The target is a YtkA-like domain-containing protein from Bacillaceae.

Target sequence: MNIKMTVLGSSLLIFLAACGGDEEQTEEAPGSTEAIDVEVTMPEEMDTGDHLLETRVTQEDEAVTDADEVVFEVWEDGNKEDSDMIEKETEDDGVYSADYTFEENGIYLVQPHVTARGMHSMPIHPIFVGDVDQEEIDAFDEDDMDHESDFMDDHDDHDHDH

Starting nanobody binder, numbered sequentially along its chain: EVQVVESGGGLVQPGGSLRLSCAASGFTSSFSRFMIGWYRQAPGNQHERVAIIGAYDGEWYPDSVKGRFTISRDNAKNTGYLQMNSLKSEDTAVYYCAALDVSEEWVIYWGQGTQVTVSS

The two are predicted to dock like this:
Amino acid sequence: MNIKMTVLGSSLLIFLAACGGDEEQTEEAPGSTEAIDVEVTMPEEMDTGDHLLETRVTQEDEAVTDADEVVFEVWEDGNKEDSDMIEKETEDDGVYSADYTFEENGIYLVQPHVTARGMHSMPIHPIFVGDVDQEEIDAFDEDDMDHESDFMDDHDDHDHDH
Amino acid sequence: EVQVVESGGGLVQPGGSLRLSCAASGFTSSFSRFMIGWYRQAPGNQHERVAIIGAYDGEWYPDSVKGRFTISRDNAKNTGYLQMNSLKSEDTAVYYCAALDVSEEWVIYWGQGTQVTVSS
């Protein structure tokens, strides 16, 4: 029934061909110059063991499913020099993921390195893994806030107008 | 401190080829942790990204050069490359190399640029 499912025979193929990047008719439509948005979608607290590193990549609220590179950097707070680098393993509707095992309690940082649409973004997401002493959490929050505050204080938008 | 220096620009006829080099030095980490980008600016135009290679060799090109330009790197020589084929007059610009150490904070190191002129 539903010869309109012939959508598949002609109309759908035409759409796919017309939507394919190989159509070259449009010069590169001004590929959006809006920044990509990279959001780490992991919780901020979890147990030790096997987990999924996860980041969502969008541009103008649309999924970026064709990132050229997604690598997760993971380190325990204070030990960035010993970080692990884990390439993405899967992509689903702009969400890039990789398996990772947190073996010990601690405060960890996850930073996806994303290259897409000619841009690069690498936000940092803290994760408290397992039983973390409140003193450790308090010390981390102060350092993290001081770092964020100093970074923002150094950016005066008035200097950027020209 | 990190420095990047471009070379390989020049005058070429339409349809010709050039290979640009981006030599990096002065860094304390491994060059393999850098991403390399090539940008260009023609008089009266804004900057345009023309190729990016990530630290894990992911490559990106805008449609205007895809299929004609190829970015590559030789980590043993601390050098990135841009192979430009089938050059057109609209490719005339100053080409800049940029390098970013993905293990560090957001610091981009720019070269001084090399002129590419495509003219009959």

All structures and outcomes here are computed, so each verdict reflects a predicted interface rather than a measured affinity.

## Step 1: Lysine at 56

What does p.Tyr56Lys do in the binder's CDR2 loop?

Result: Predicted affinity is lower than for the starting design, which remains the reference, meaning the best design so far. Binder Tyr56 packs against target Glu69, Val71 and Met85, and its backbone hydrogen-bonds to Glu69. The lysine variant cannot be placed confidently. Its charge might suit Glu69, but a flexible chain probably covers the two hydrophobic residues less well than a ring.

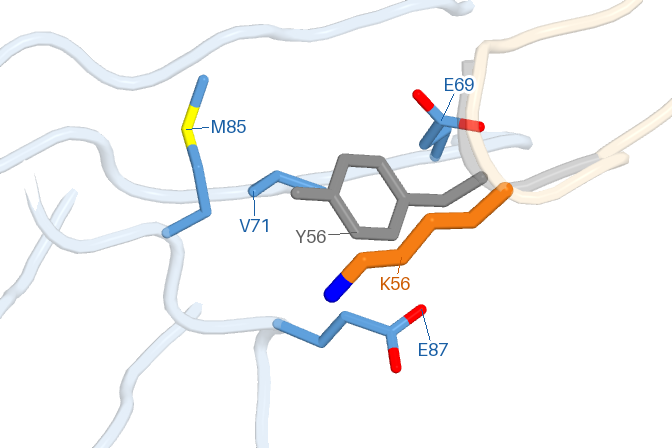
The p.Tyr56Lys variant overlaid on the earlier pose, with the old side chain gray, the new one orange, and target Glu69, Val71, Met85 and Glu87 blue. In every panel, a dashed line is a polar contact in that particular model; the description keeps to bonds found in a majority of the models.

## Step 2: Glutamine at 60

How does another CDR2 change, p.Trp60Gln, fare?

Result: It scores below the reference and is dropped. Binder Trp60 lies against target Asp68, Arg117 and Gly118, whereas glutamine yields no reliable binding geometry. The smaller, polar side chain likely cannot replace tryptophan's broad, flat surface.

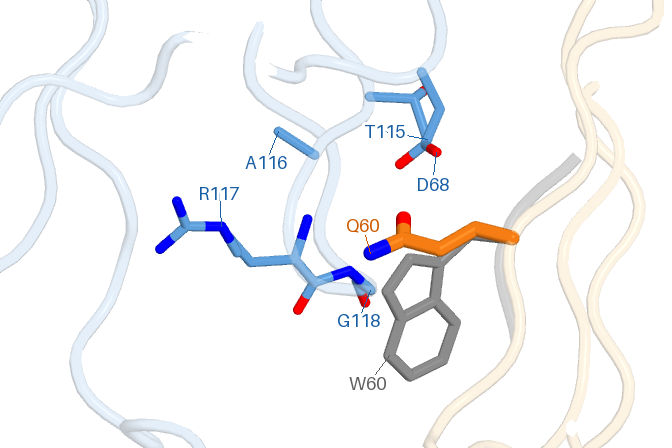
An overlay of p.Trp60Gln beside target Asp68, Arg117 and Gly118.

## Step 3: Glutamate at 103

What happens when p.Ser103Glu adds a negative charge to CDR3?

Result: Predicted affinity decreases, so serine stays. Binder Ser103 only grazes target Lys80, and the variant's placement is uncertain. Although glutamate could pair with that lysine, target Glu73 is also nearby and may repel it.

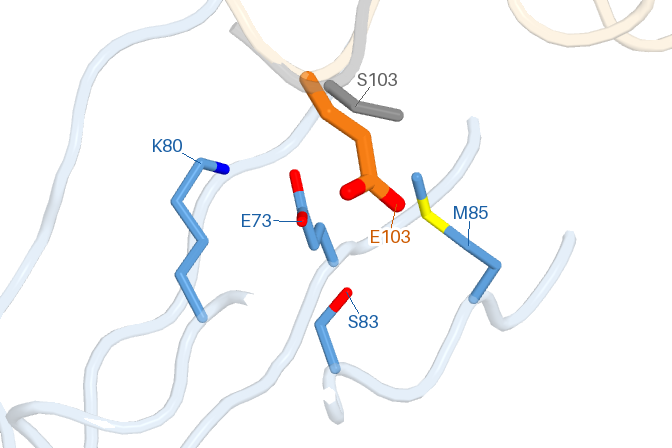
An overlay of p.Ser103Glu near target Glu73, Lys80 and Ser83.

## Step 4: Tyrosine at 52

What is the effect of adding a ring to CDR2 with p.Ile52Tyr?

Result: The change is predicted to be damaging and is set aside. Binder Ile52 rests on target Gly118, and no dependable complex emerges with tyrosine. Packing against glycine means approaching the target's backbone closely, which may leave too little room for a ring.

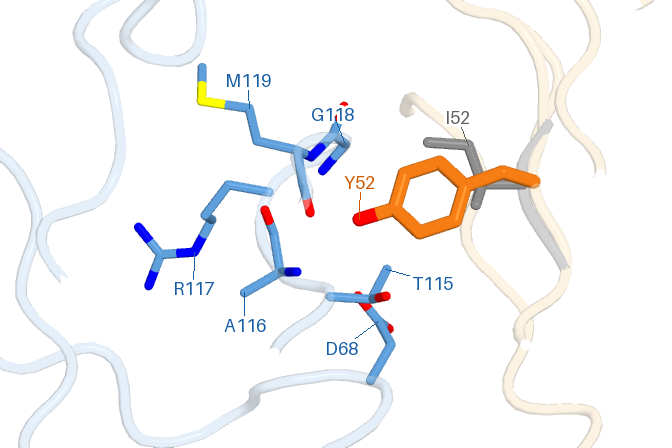
An overlay of p.Ile52Tyr beside target Arg117, Gly118 and Met119.

## Step 5: Leucine at 33

How does the binder respond to p.Arg33Leu in CDR1?

Result: Predicted affinity is lower, and the reference stands. Binder Arg33 forms a salt bridge with target Glu73. The leucine variant has no trustworthy pose, but an uncharged side chain cannot make that bridge, a plausible cost in this design.

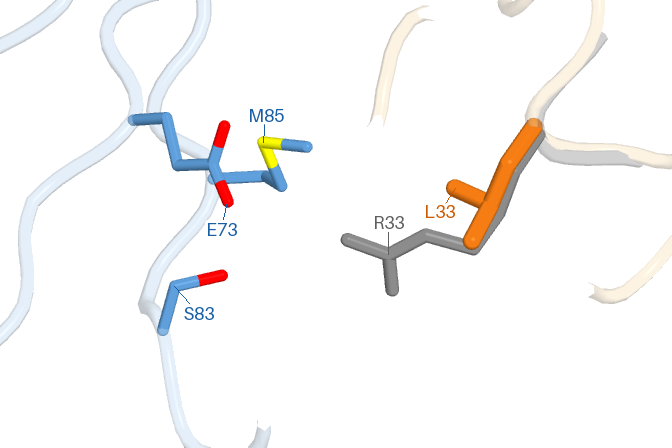
An overlay of p.Arg33Leu near target Glu73, Ser83 and Met85.

## Step 6: Arginine at 103

What does a positive charge in CDR3, p.Ser103Arg, do?

Result: Predicted affinity increases, and this variant becomes the reference. Where serine brushed only target Lys80, binder Arg103 lightly touches Glu73, Lys80 and Glu81. The binder shifts, bringing its Glu105 against target Met122 and losing the bridge from its Arg33 to target Glu73.

That bridge therefore seems dispensable in the new arrangement. Read alongside step 3, the outcome suggests that this partly acidic patch prefers a positive charge at 103, though the direct contacts are too slight to settle it.

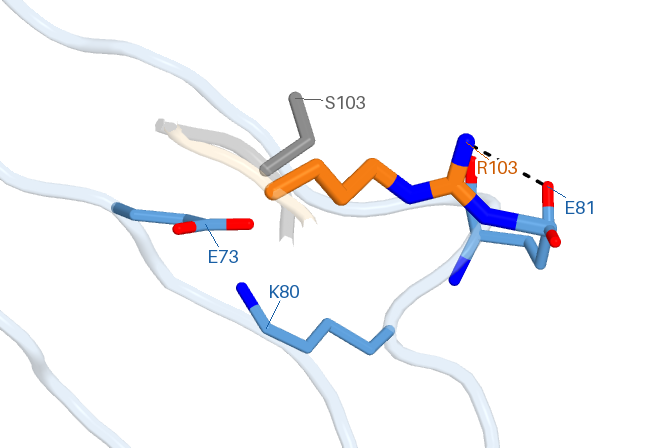
The p.Ser103Arg change with target Glu73, Lys80 and Glu81, the old binder overlaid on the new pose.

## Step 7: Lysine at 54

What follows when p.Gly54Lys gives a CDR2 glycine a long side chain?

Result: The variant scores far below the reference and is discarded. Binder Gly54 only just reaches target Glu69, and with lysine the binder finds no convincing position. Crowding or backbone strain may outweigh any attraction between the charges.

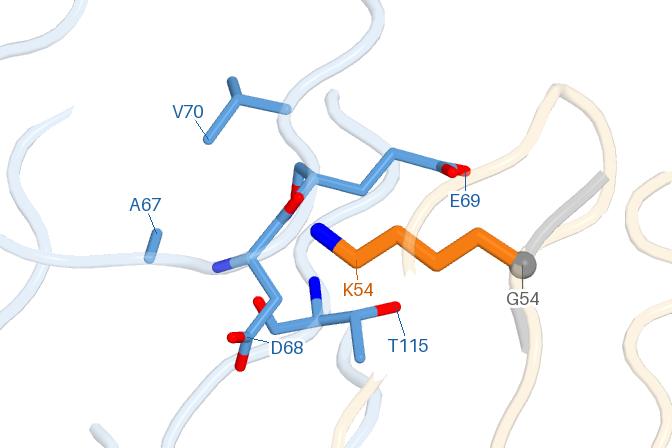
An overlay of p.Gly54Lys near target Asp68, Glu69 and Thr115.

## Step 8: Aspartate at 105

Does shortening a CDR3 acid through p.Glu105Asp matter?

Result: The change is predicted to be tolerated, scoring about level with the reference, which keeps glutamate. Binder Glu105 packs against target Met122 and His147, while Asp105 hydrogen-bonds to His147. The pose moves, and binder Arg103 gains a hydrogen bond to the backbone of target Ser83. The new bonds may roughly offset the lost packing.

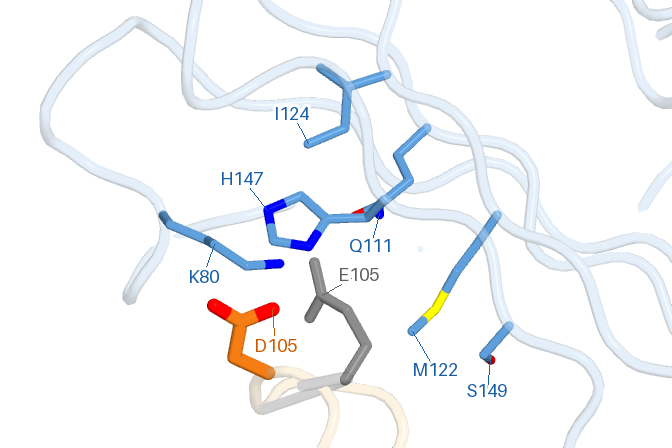
The p.Glu105Asp change among target Met122, His147 and Ser149.

## Step 9: Valine at 52

How does p.Ile52Val, which removes a single carbon from CDR2, compare?

Result: Predicted affinity is much lower, so isoleucine is retained. In the reference, binder Ile52 nestles against target Gly118, Phe151 and Met152. The valine complex is too uncertain to interpret. Since tyrosine also scores poorly, the site appears to need a close match in size and shape.

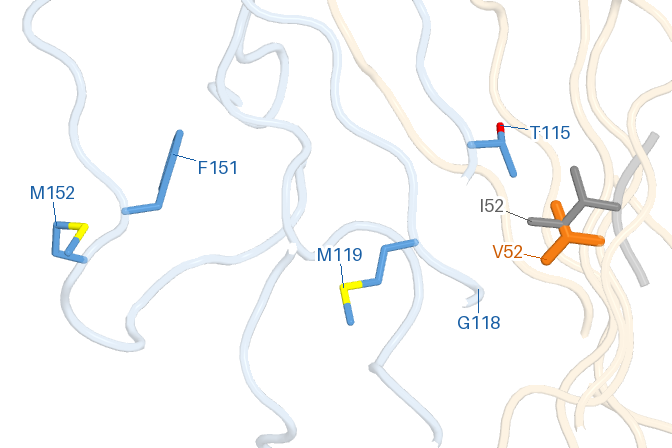
The p.Ile52Val change beside target Gly118, Phe151 and Met152.

## Step 10: Glycine at 56

What if p.Tyr56Gly removes a CDR2 side chain altogether?

Result: Predicted affinity decreases sharply, and the reference holds. Binder Tyr56 now covers target Glu87 as well as Glu69, Val71 and Met85. Glycine could in principle keep the backbone hydrogen bond to Glu69, yet no clear binding mode emerges. Lost packing and a floppier loop are both plausible causes.

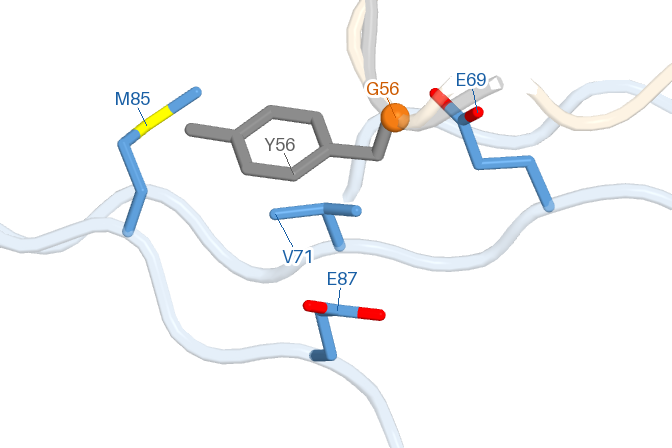
An overlay of p.Tyr56Gly with target Glu69, Val71, Met85 and Glu87.

## Step 11: Arginine at 56, methionine at 108

How do p.Tyr56Arg in CDR2 and p.Ile108Met in CDR3 perform together?

Result: The pair scores far below the reference, and neither change is kept. Beforehand, binder Tyr56 sits on the target patch around Val71 and Met85, and binder Ile108 touches target Phe151. Afterward, the contacts cannot be assigned reliably. Losing the ring fits the other results at 56, but the two effects cannot be separated.

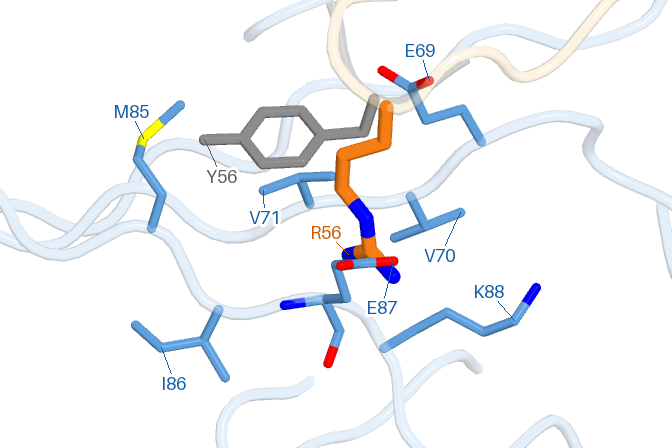
An overlay of p.Tyr56Arg near target Glu69, Val71, Met85 and Glu87.

## Step 12: Aspartate at 108

What comes of p.Ile108Asp, which trades a hydrophobic CDR3 residue for an acid?

Result: The change is predicted to be advantageous and joins Arg103 in the reference. Like isoleucine, binder Asp108 packs against target Phe151, but it also hydrogen-bonds to the backbone of target Met152. As the pose adjusts, binder framework residue Arg49 gains a salt bridge with target Asp153, while binder Glu105 leaves target Met122.

A carboxylate can accept a hydrogen bond from a backbone amide, which a hydrocarbon side chain cannot. Adding that bond while keeping the packing probably helps hold this target loop.

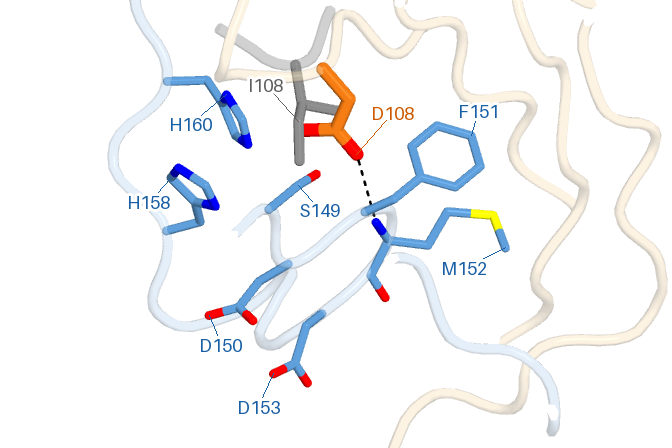
The p.Ile108Asp change beside target Phe151, Met152 and Asp153.

## Step 13: Threonine at 59

Does removing a CDR2 charge with p.Glu59Thr make a difference?

Result: Predicted affinity is essentially unchanged, and the change is not carried forward. Both side chains merely skim target Asp68, suggesting a peripheral position. Elsewhere, binder Trp106 gains a hydrogen bond to target His147 and packing with Glu148, without a clear net benefit.

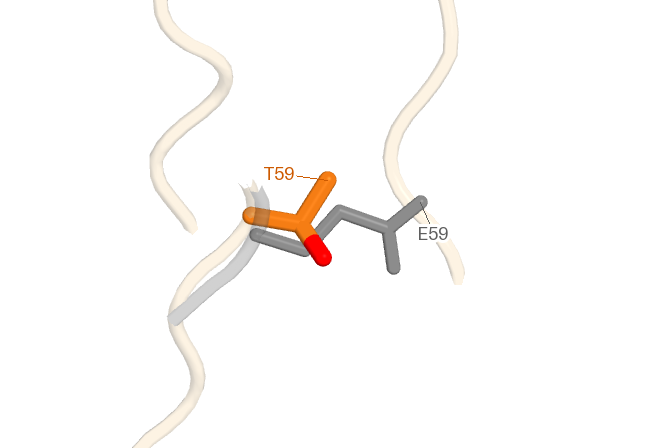
The p.Glu59Thr change, with no target residue near enough to draw.

## Step 14: Tyrosine at 60

What happens when p.Trp60Tyr exchanges one CDR2 aromatic for another?

Result: It is predicted to be severely damaging, so tryptophan stays. Binder Tyr60 still meets target Arg117 and Gly118 but loses Asp68. The binder repositions, and its Arg49 picks up packing on target Gly118. Together with the glutamine result, this suggests that spanning the patch takes tryptophan's full double ring.

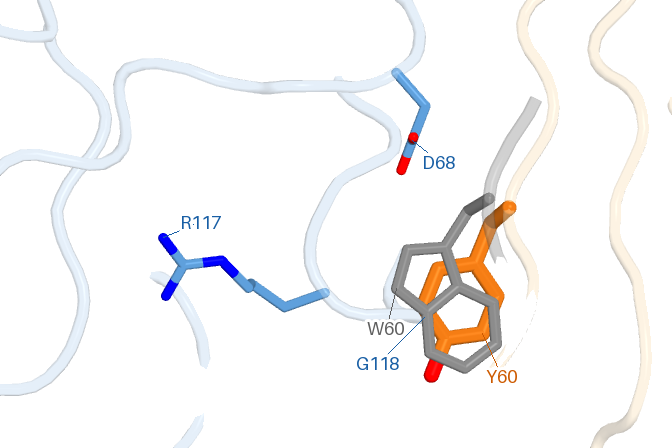
The p.Trp60Tyr change with target Asp68, Arg117 and Gly118.

## Step 15: Tyrosine at 35

How does p.Met35Tyr in CDR1 affect the design?

Result: Predicted affinity is far lower, leaving the reference as it is. Binder Met35 fits against the rings of target His120 and Phe151, while the tyrosine variant's position is unresolved. Methionine can bend around its neighbors, and a rigid, bulkier ring may not fit the same space.

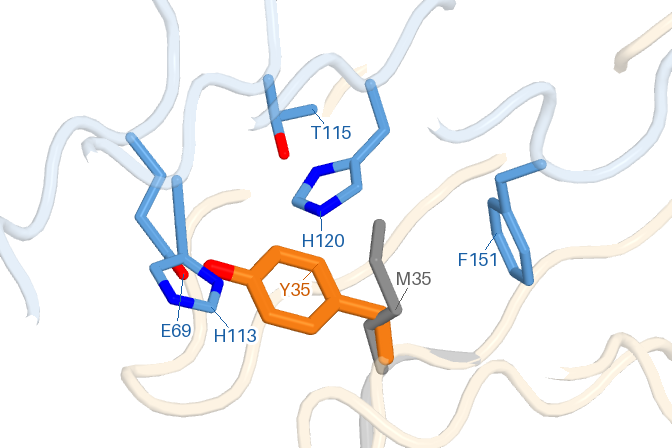
An overlay of p.Met35Tyr near target His113, His120 and Phe151.

## Step 16: Alanine at 54, lysine at 109

What is the combined effect of p.Gly54Ala in CDR2 and p.Tyr109Lys in CDR3?

Result: Predicted affinity is higher, and both changes enter the reference. Binder Ala54 packs against target Glu69, which glycine hardly reached. Neither tyrosine nor lysine at 109 makes a lasting target contact. Elsewhere, binder Ile52 gains packing on target Phe151, binder Arg103 forms a salt bridge with target Glu73, and binder Asp108 hydrogen-bonds to target His155.

Alanine's methyl group may fill a gap too small for lysine, while Lys109 may complement the target's overall negative charge. Neither change is tested alone, so the credit belongs to the pair.

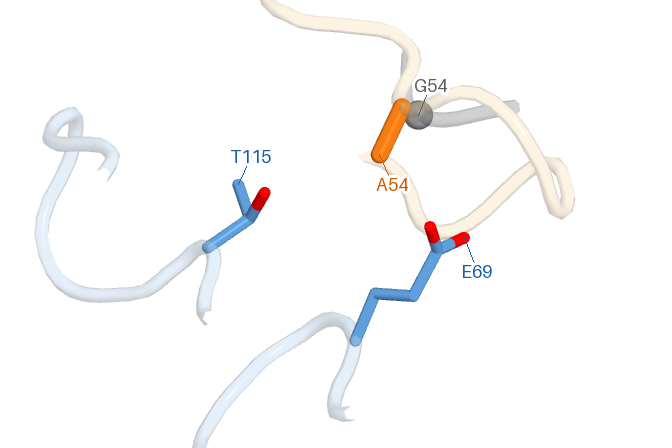
The p.Gly54Ala change beside target Glu69 and Thr115.

## Step 17: Glutamate at 109

What does reversing a CDR3 charge with p.Lys109Glu do?

Result: Predicted affinity decreases steeply, and lysine is kept. Binder Lys109 has no stable partner on the target, and the variant cannot be positioned with confidence, so contacts do not explain the drop. Longer-range repulsion from the acidic target is one possibility.

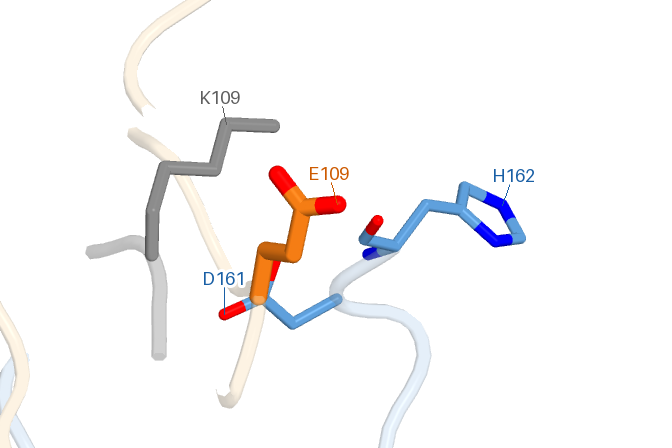
An overlay of p.Lys109Glu with target Asp161 and His162.

## Step 18: Arginine at 35, aspartate at 106

How does the binder fare with both p.Met35Arg in CDR1 and p.Trp106Asp in CDR3?

Result: It scores far below the reference, and both changes are rejected. Binder Met35 contacts target His120 and Phe151. Binder Trp106 lies across target Met122, His147 and Glu148 and shares a backbone-to-backbone hydrogen bond with Asp150. The variant gives no credible pose. Putting charges at two packing sites is probably costly, though either change could dominate.

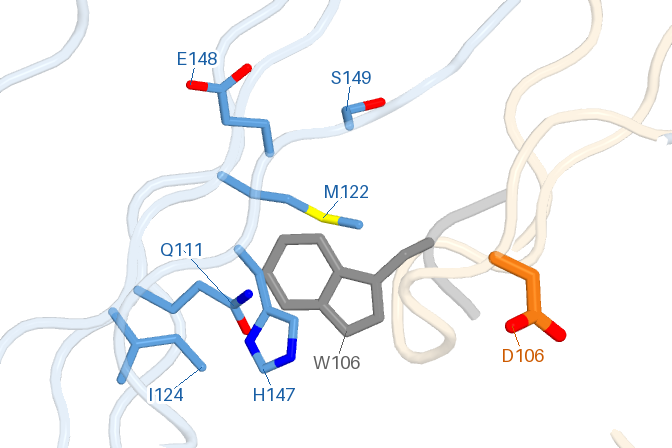
An overlay of p.Trp106Asp near target Met122, His147 and Glu148.

## What the predictions favor

The best design in the series is the reference from step 16. It carries p.Gly54Ala, p.Ser103Arg, p.Ile108Asp and p.Tyr109Lys, has a confidently modelled interface, and scores far above the start.

Final sequence: EVQVVESGGGLVQPGGSLRLSCAASGFTSSFSRFMIGWYRQAPGNQHERVAIIAAYDGEWYPDSVKGRFTISRDNAKNTGYLQMNSLKSEDTAVYYCAALDVREEWVDKWGQGTQVTVSS

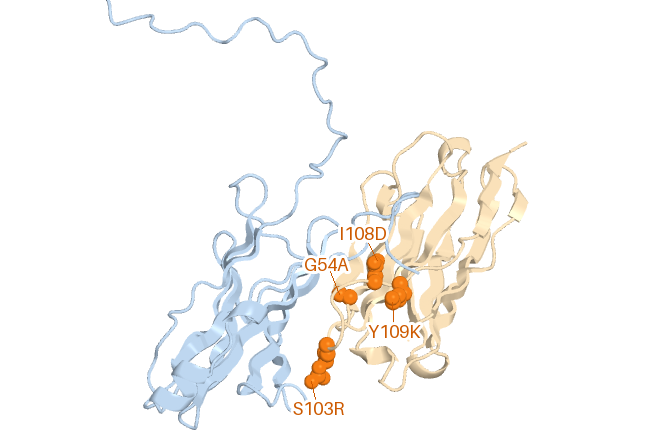
The whole final complex, with the target pale blue, the binder pale orange, and side chains that differ from the start as orange spheres.

In CDR2, the predictions favor closely fitted shapes: isoleucine at 52 against target Gly118, Phe151 and Met152, tyrosine at 56 over target Val71 and Met85, and tryptophan at 60 across target Asp68, Arg117 and Gly118. A small residue suits position 54, beside the backbone of binder residues 55 to 58, which hydrogen-bonds to target Glu69.

Along the target loop from His147 to His155, they favor packing combined with well-placed polar groups. Binder Met35, Ala98 and Leu100 gather around target Phe151, Trp106 covers target His147 and Glu148, and Asp108 bonds to the loop's backbone. The binder's framework joins in through Tyr39, His47, Arg49 and Trp110. Positive charge is preferred at binder position 103, facing target Glu73, and lysine is preferred over glutamate at 109.

The predictions argue against replacing the aromatics at 56 and 60, resizing Ile52, adding bulky residues at 35 or 54, and placing glutamate at 103 or 109. Even on this acidic target, they favor added positive charge only where it leaves the packing intact.